Side-chain changes in a minibinder against a RES domain-containing protein

The starting design was a four-helix minibinder of 85 residues, modelled with its third helix at the centre of an interface with a RES domain-containing protein from Gammaproteobacteria. All structures and binding outcomes described here were computed predictions, not measurements.

Target sequence: MTKVAWRISNYTDLSGIGGTITAGRWHHKGQPVVYLADSPATALLEVLVHFEMSIDELPDQFTLLRVELPSSASEMSVEASLPEAWPQQQQLTRSLGSQWLNESNSLLLKVPTVIVPHNCNYLFNPRHPDASLARLSVEQFPLDLRLIG

Starting design: RRRRYRRRLARRLADLFEDHPRARRRDRRIFDRNRDYYRRLRPDLDDDLDDYDLFLNFIVDIIEDQIENSDRSVDEILDDLADDD

The predicted pose of the binder on its target:
């Protein structure tokens, strides 16, 4: 069985170049990394909770990336290492993700989300040797206005 | 739609890069290495865009991606961009 992970982005590749330009919750500035969600629903929730746009600035369509990986793709997890208050401890989460990126011991790092329990995200390390095994497909889907109103 | 938002963000970004030329040069080098690939990703962009406007669009796409895929505000991202390492 292959693993499938998801991302909403107009930047339709897995180079992780944004990580070299800005930091995120799980990485310091300067490191290529791609954030993926465990489902399209998780990916959409991440977008909707972080929008700083007014309702008339929202896009009609989202670009959804489907990332397919072989079942042999290596995966680690940080959940057992996290304190209860981890959502408020961004220096800790950045250090953990950056250490994982530097060590490059797995292609994926499973990380929890702050939005809804039992969902997860994955970090994808573009510099890991198995990154070339990922297969990417792209599709569009519309914004359902009931989600924001 | 998103066009108004993107124009506002591009203006803020241009102002930021005027005030932080080392950060601009660092990110410009990243863009320069990826220019041809980026044009393939965005065939919808106007062929007439000058190179600096193309660079700004590249960074705006990255900022929007960070907003959509991380829990960082625009202000936090812009502060991080201004930080010259």
């Amino acid at each position: 069985m292959t693993k499938v992970a998801w991302r909403i982005s107009n930047y339709t590749d897995l180079s992780g170049i944004g990580g070299t330009i800005t930091a995120g919750r799980w990485h310091h500035k300067g490191q290529p990394v791609v954030y993926l969600a465990d489902s399209p629903a998780t990916a959409l929730l991440e977008v909707l909770v972080h929008f700083e746009m007014s309702i008339d600035e929202l896009p009609d369509q989202f670009t959804l990336l489907r990332v397919e990986l072989p079942s042999s793709a290596s995966e680690m997890s940080v959940e057992a290492s996290l304190p209860e208050a981890w959502p408020q401890q961004q220096q800790l989460t950045r250090s953990l993700g950056s250490q994982w990126l530097n060590e490059s011991n797995s292609l994926l790092l499973k990380v929890p989300t702050v939005i809804v329990p039992h969902n997860c995200n994955y970090l994808f390390n573009p510099r890991h040797p198995d990154a070339s095994l990922a297969r990417l497909s792209v599709e569009q889907f519309p914004l359902d206005l009931r989600l924001i109103g | 739609r998103r066009r108004r938002y993107r124009r506002r963000l591009a203006r803020r970004l241009a102002d930021l890069f005027e005030d932080h030329p080392r950060a601009r040069r660092r990110d410009r080098r990243i863009f320069d290495r990826n220019r041809d690939y980026y044009r393939r990703l965005r065939p919808d962009l106007d062929d007439d865009l000058d190179d600096y406007d193309l660079f700004l669009n590249f960074i705006v796409d990255i900022i929007e991606d960070q907003i959509e895929n991380s829990d960082r505000s625009v202000d936090e991202i812009l502060d991080d961009l201004a930080d010259d390492d």

On helix 3, D65 formed a salt bridge with target R7, and N69 hydrogen-bonded to the backbone of target I8. In the following loop, D71 paired with target R25. Helix 1 met the target's acidic D56 and E57, helix 2 lay along target Y11 to I21, and helix 4 reached target T22, A23 and K29.

The first candidate combined Q66F, S70A and R72M, and its predicted affinity was much higher. Where glutamine had hydrogen-bonded to target T22, phenylalanine spread over target G18, G19, T22, A23, G24 and H27. Position 70 exchanged a backbone hydrogen bond to target H50 for one to R25 and rested against target Y35. Methionine lay on target A23 and G24 and removed a positive charge near target R94, plausibly relieving repulsion. The credit could not be divided, and all three changes entered the running best.

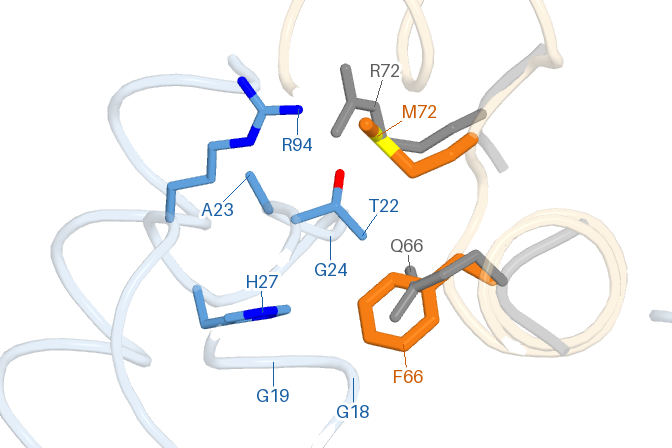
Q66F and R72M near target T22, A23, H27 and R94, with old side chains in gray, new ones in orange and target residues in blue. Here and below, any dashes link polar atoms that lie close in one sampled model; the text follows the consensus of the predictions, so the two can differ.

R2K with M72L gave a much lower predicted affinity. R2 had contacted target M53, E57 and P59, and M72 had covered target A23 and G24. Although both changes were conservative, the candidate could not be placed reliably, so no new contacts explained the loss. It was discarded.

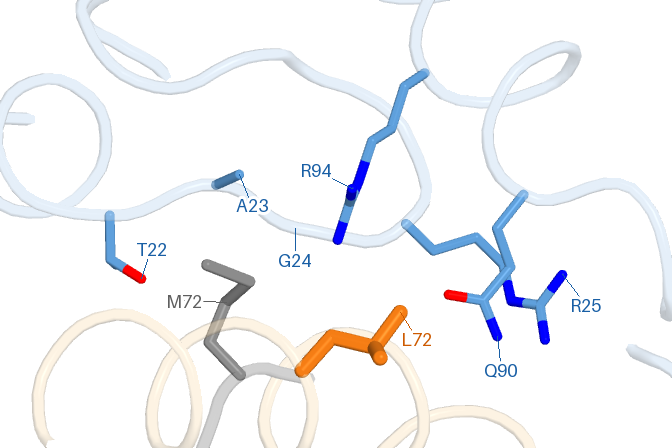
M72L beside target A23, G24, R25 and R94.

Predicted affinity was also far lower with Y5V, D71Q and S73K, which were dropped. Y5 had lain against target M53 and E57, D71 had bonded to target R25 and H50, and S73 had only grazed target E52. No dependable binding arrangement emerged. Neutral glutamine cannot keep the salt bridge to target R25, which was one possible cause.

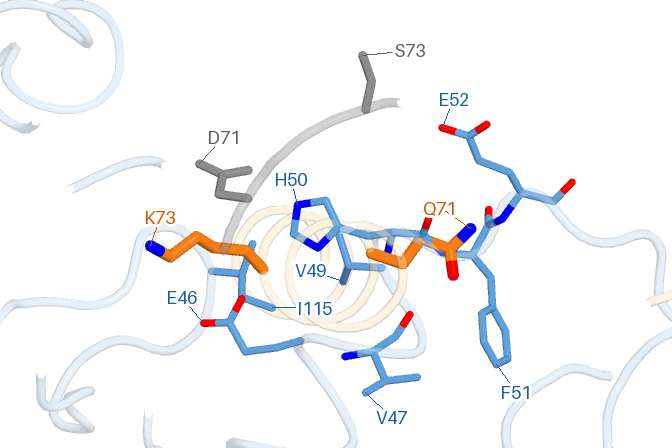
D71Q and S73K, laid onto the earlier design's pose, near target H50, F51 and E52.

The next candidate, R4E with N69S, was set aside with a much lower predicted affinity. Its position on the target was uncertain, but the old contacts suggested two liabilities. Glutamate would bring a negative charge to target D56, the former partner of R4, and serine might be too short to reach the backbone of target I8.

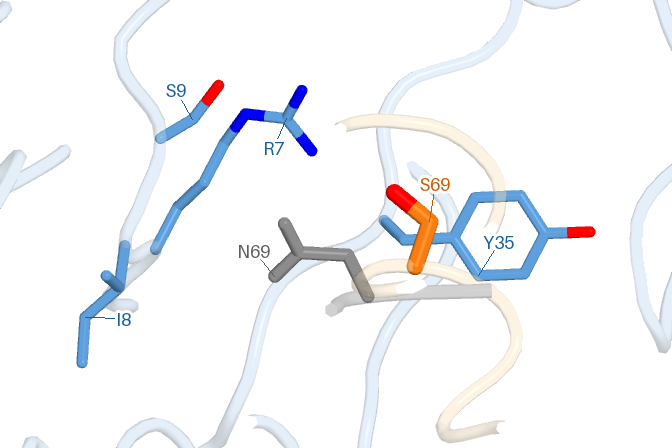
N69S, superimposed on the earlier design's pose, with target R7, I8, S9 and Y35.

E68W and D80S together made predicted affinity higher. Tryptophan kept the glutamate's contact with target V47 and added target I8, a hydrophobic pairing that probably suited the ring better than a carboxylate. Serine preserved the aspartate's hydrogen bonds to target T22, A23 and K29, while binder F58 and I62 gained contacts with target Y11. Both changes were carried forward.

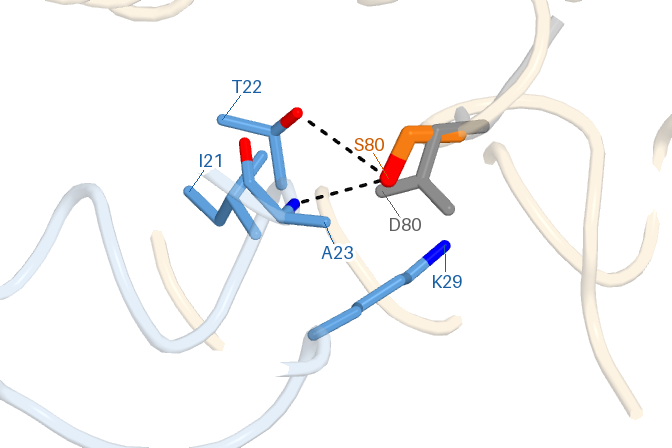
D80S among target I21, T22, A23 and K29.

With R4K and D27Y, predicted affinity was lower. Lysine retained the salt bridge to target D56, and tyrosine turned a marginal contact with target I21 into packing and hydrogen-bonded to target K29. However, binder R26, N34 and F58 lost interactions with target T20, I17 and Y11, respectively, which may have outweighed the gain. The running best stood.

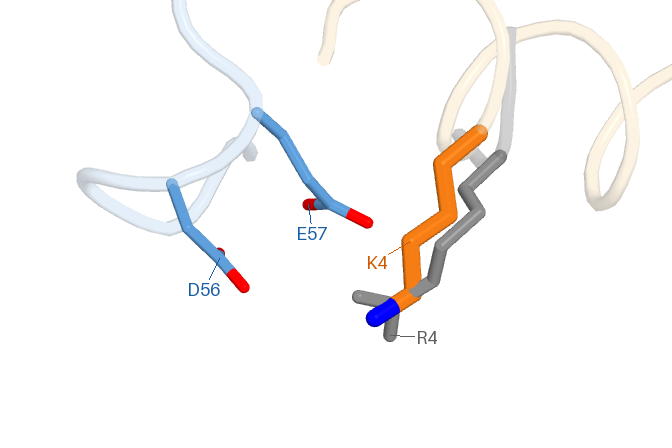
R4K next to target D56 and E57.

N34H and F66E produced a higher predicted affinity and became part of the running best. Histidine touched target I17 as asparagine had, whereas glutamate kept only target T22 from the phenylalanine's broad footprint. Elsewhere, binder Y37, Y38 and D61 gained contacts along target N10 to T12. Removing the ring may have let the binder settle toward that loop.

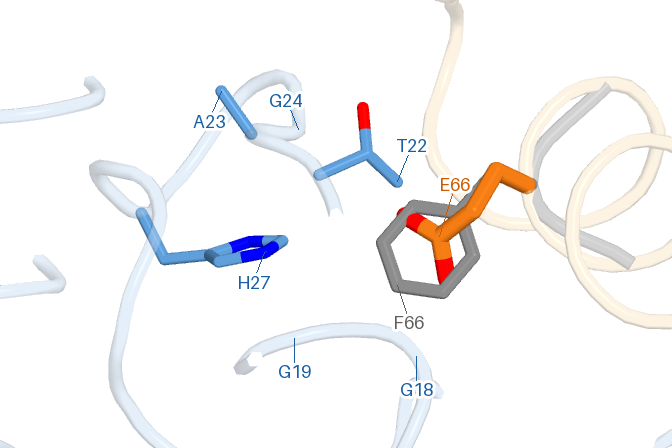
F66E against target G18, G19, T22, A23, G24 and H27.

The reversion H34N was then paired with L81I, and predicted affinity was higher again. The restored asparagine scarcely reached target I17, and isoleucine reproduced the leucine's contacts with target I21 and K29, so the local contacts did not explain the gain. Small shifts may have contributed, as binder E66, W68 and D71 gained packing against target G18, P59 and R25, respectively. This candidate became the running best.

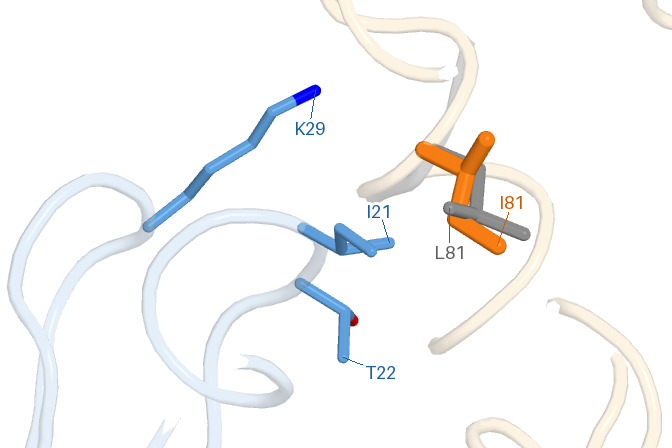
L81I with target I21, T22 and K29.

A candidate carrying L41I, I63V and E66F had lower predicted affinity and was not kept. Position 41 held target Y11 but lost T12, and position 63 had no stable target contact before or after. Phenylalanine regained its wide footprint, yet binder Y37 and D61 lost hydrogen bonds to target T12 and N10. This again suggested that a ring at position 66 competed with engagement of that loop.

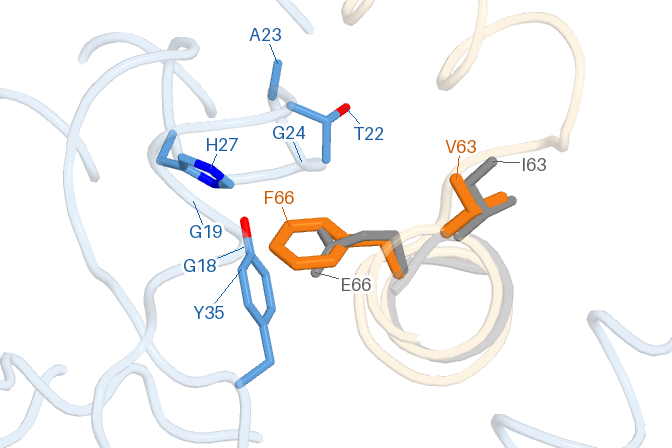
E66F and I63V, shown with target G18, T22, H27 and Y35.

I77V and D83S left predicted affinity essentially unchanged. Valine still rested on target T22, and the hydrogen bond from position 83 to target K29 used the binder's backbone, so it presumably depended little on the side chain. Neither change was adopted.

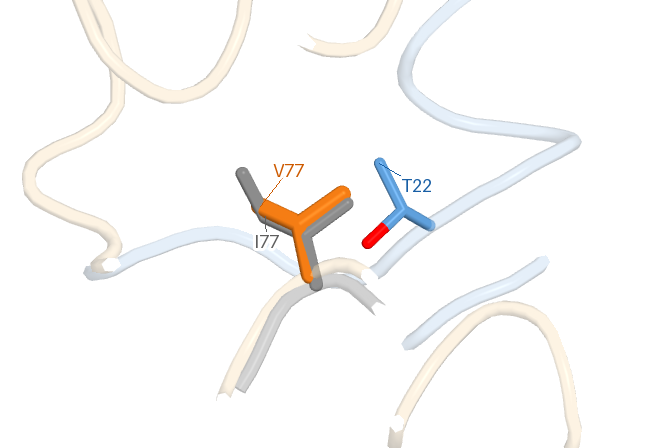
I77V beside target T22.

R26K and N69G led to lower predicted affinity and were rejected. R26 had been close to the positive charge of target K29, and its replacement made no lasting contact. Glycine gave up the asparagine's packing on target R7 and its hydrogen bond to the I8 backbone. That loss, perhaps with a more flexible helix, seemed the likelier cause.

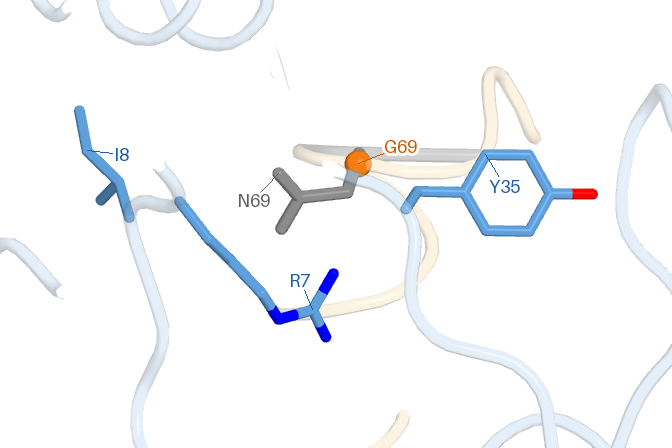
N69G near target R7, I8 and Y35.

For Y38R with D61L, predicted affinity was lower than for the running best. Leucine maintained the aspartate's contacts with target N10 and Y11, but arginine lost the tyrosine's packing against Y11. Binder Y37 also lost its hydrogen bonds to target T12 and D13, pointing to a looser hold by helix 2.

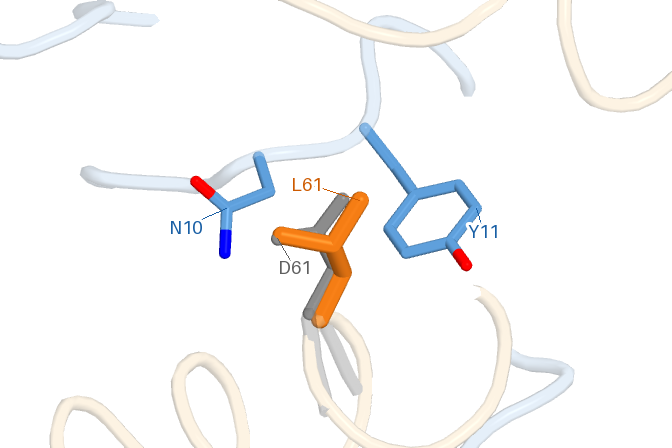
D61L alongside target N10 and Y11.

Combining R26S and D61Y likewise gave lower predicted affinity. Serine made no persistent contact, while tyrosine kept the existing ones and added a hydrogen bond to the backbone of target N10. Binder Y37 again lost its bond to target T12, and binder D27 lost its packing on target I21. Larger residues at position 61 may have displaced helix 2, although neither was tested alone.

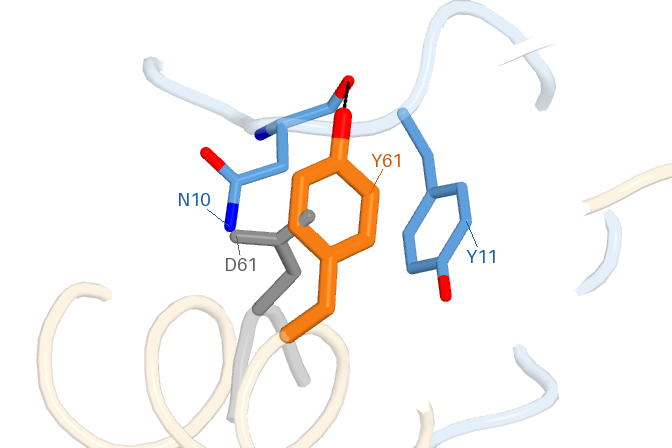
D61Y with target N10 and Y11.

Predicted affinity was much lower after F58I and S80T. Isoleucine lost both the packing and the backbone hydrogen bond that F58 had made with target Y11. Threonine still bonded to target A23 and K29 but no longer to T22. Binder I30 and Y37 lost contacts too, suggesting a broad disturbance, and the running best was retained.

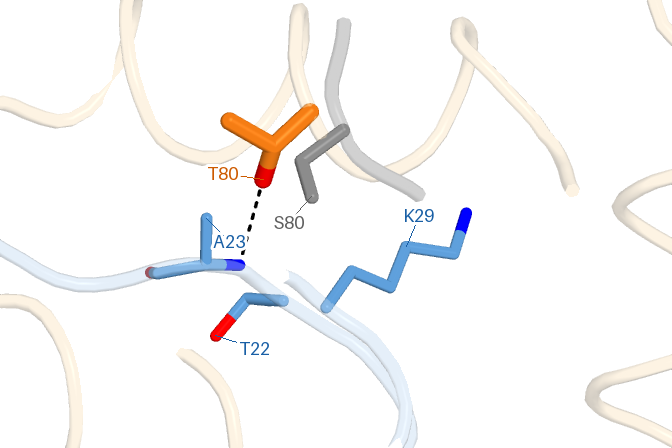
S80T next to target T22, A23 and K29.

Y37R, E66Q and I67V yielded a lower predicted affinity. Arginine formed a salt bridge with target D13 but gave up the tyrosine's packing on target Y11 and its bond to T12. Glutamine traded contact with target G18 for a bond to the A23 backbone, and valine stayed on target H50. Binder F58 and D61 also lost hydrogen bonds to target Y11 and N10, so the new salt bridge apparently did not compensate.

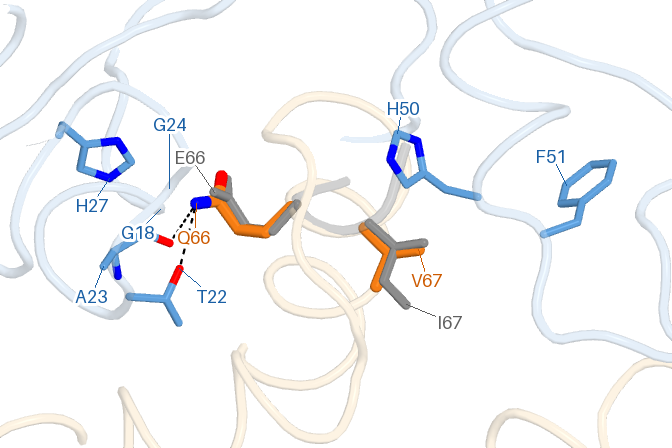
E66Q and I67V near target G18, T22, A23 and H50.

With L41I, I67V and I77V, predicted affinity stayed about the same, and the running best was not replaced. Position 41 kept target Y11 while losing T12, and the valines still met target H50 and T22, with V67 adding a backbone hydrogen bond to H50. This tolerance suggested that the earlier losses involving L41I and I67V owed more to the accompanying changes.

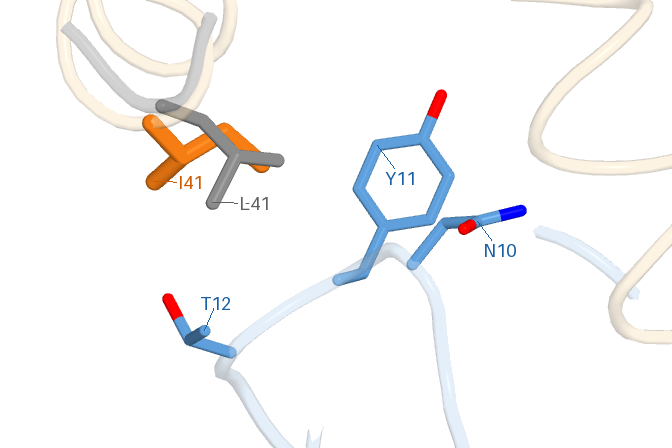
L41I beside target N10, Y11 and T12.

The best design overall was the candidate produced by H34N and L81I. It differed from the start by Q66E, E68W, S70A, R72M, D80S and L81I, with a confidently modelled interface and much higher predicted affinity.

Final design: RRRRYRRRLARRLADLFEDHPRARRRDRRIFDRNRDYYRRLRPDLDDDLDDYDLFLNFIVDIIEDEIWNADMSVDEILDSIADDD

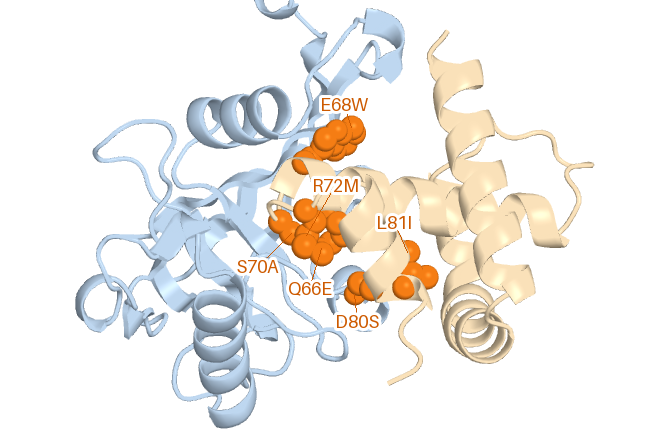
The whole final complex, with the target in pale blue, the binder in pale orange and side chains that differ from the start as orange spheres.

Although changes were always tested in groups, the predictions favored a binder that enclosed the target's N10 to D13 loop with aromatic Y37, Y38 and F58 and a compact D61. They also favored a large hydrophobic W68 against target I8, V47 and P59, with polar D65, N69 and D71 bonding to target R7, I8 and R25. Around target I21 to K29, the preferred binder residues were glutamate at 66, alanine at 70, methionine at 72, serine at 80 and isoleucine at 81. Positions 41, 67 and 77 tolerated similar aliphatic residues. The combinations predicted to weaken binding included those that removed the aromatics at 37, 38 or 58, shortened N69, neutralized D71, reversed the charge of R4, or added local contacts at the expense of the hold around target Y11.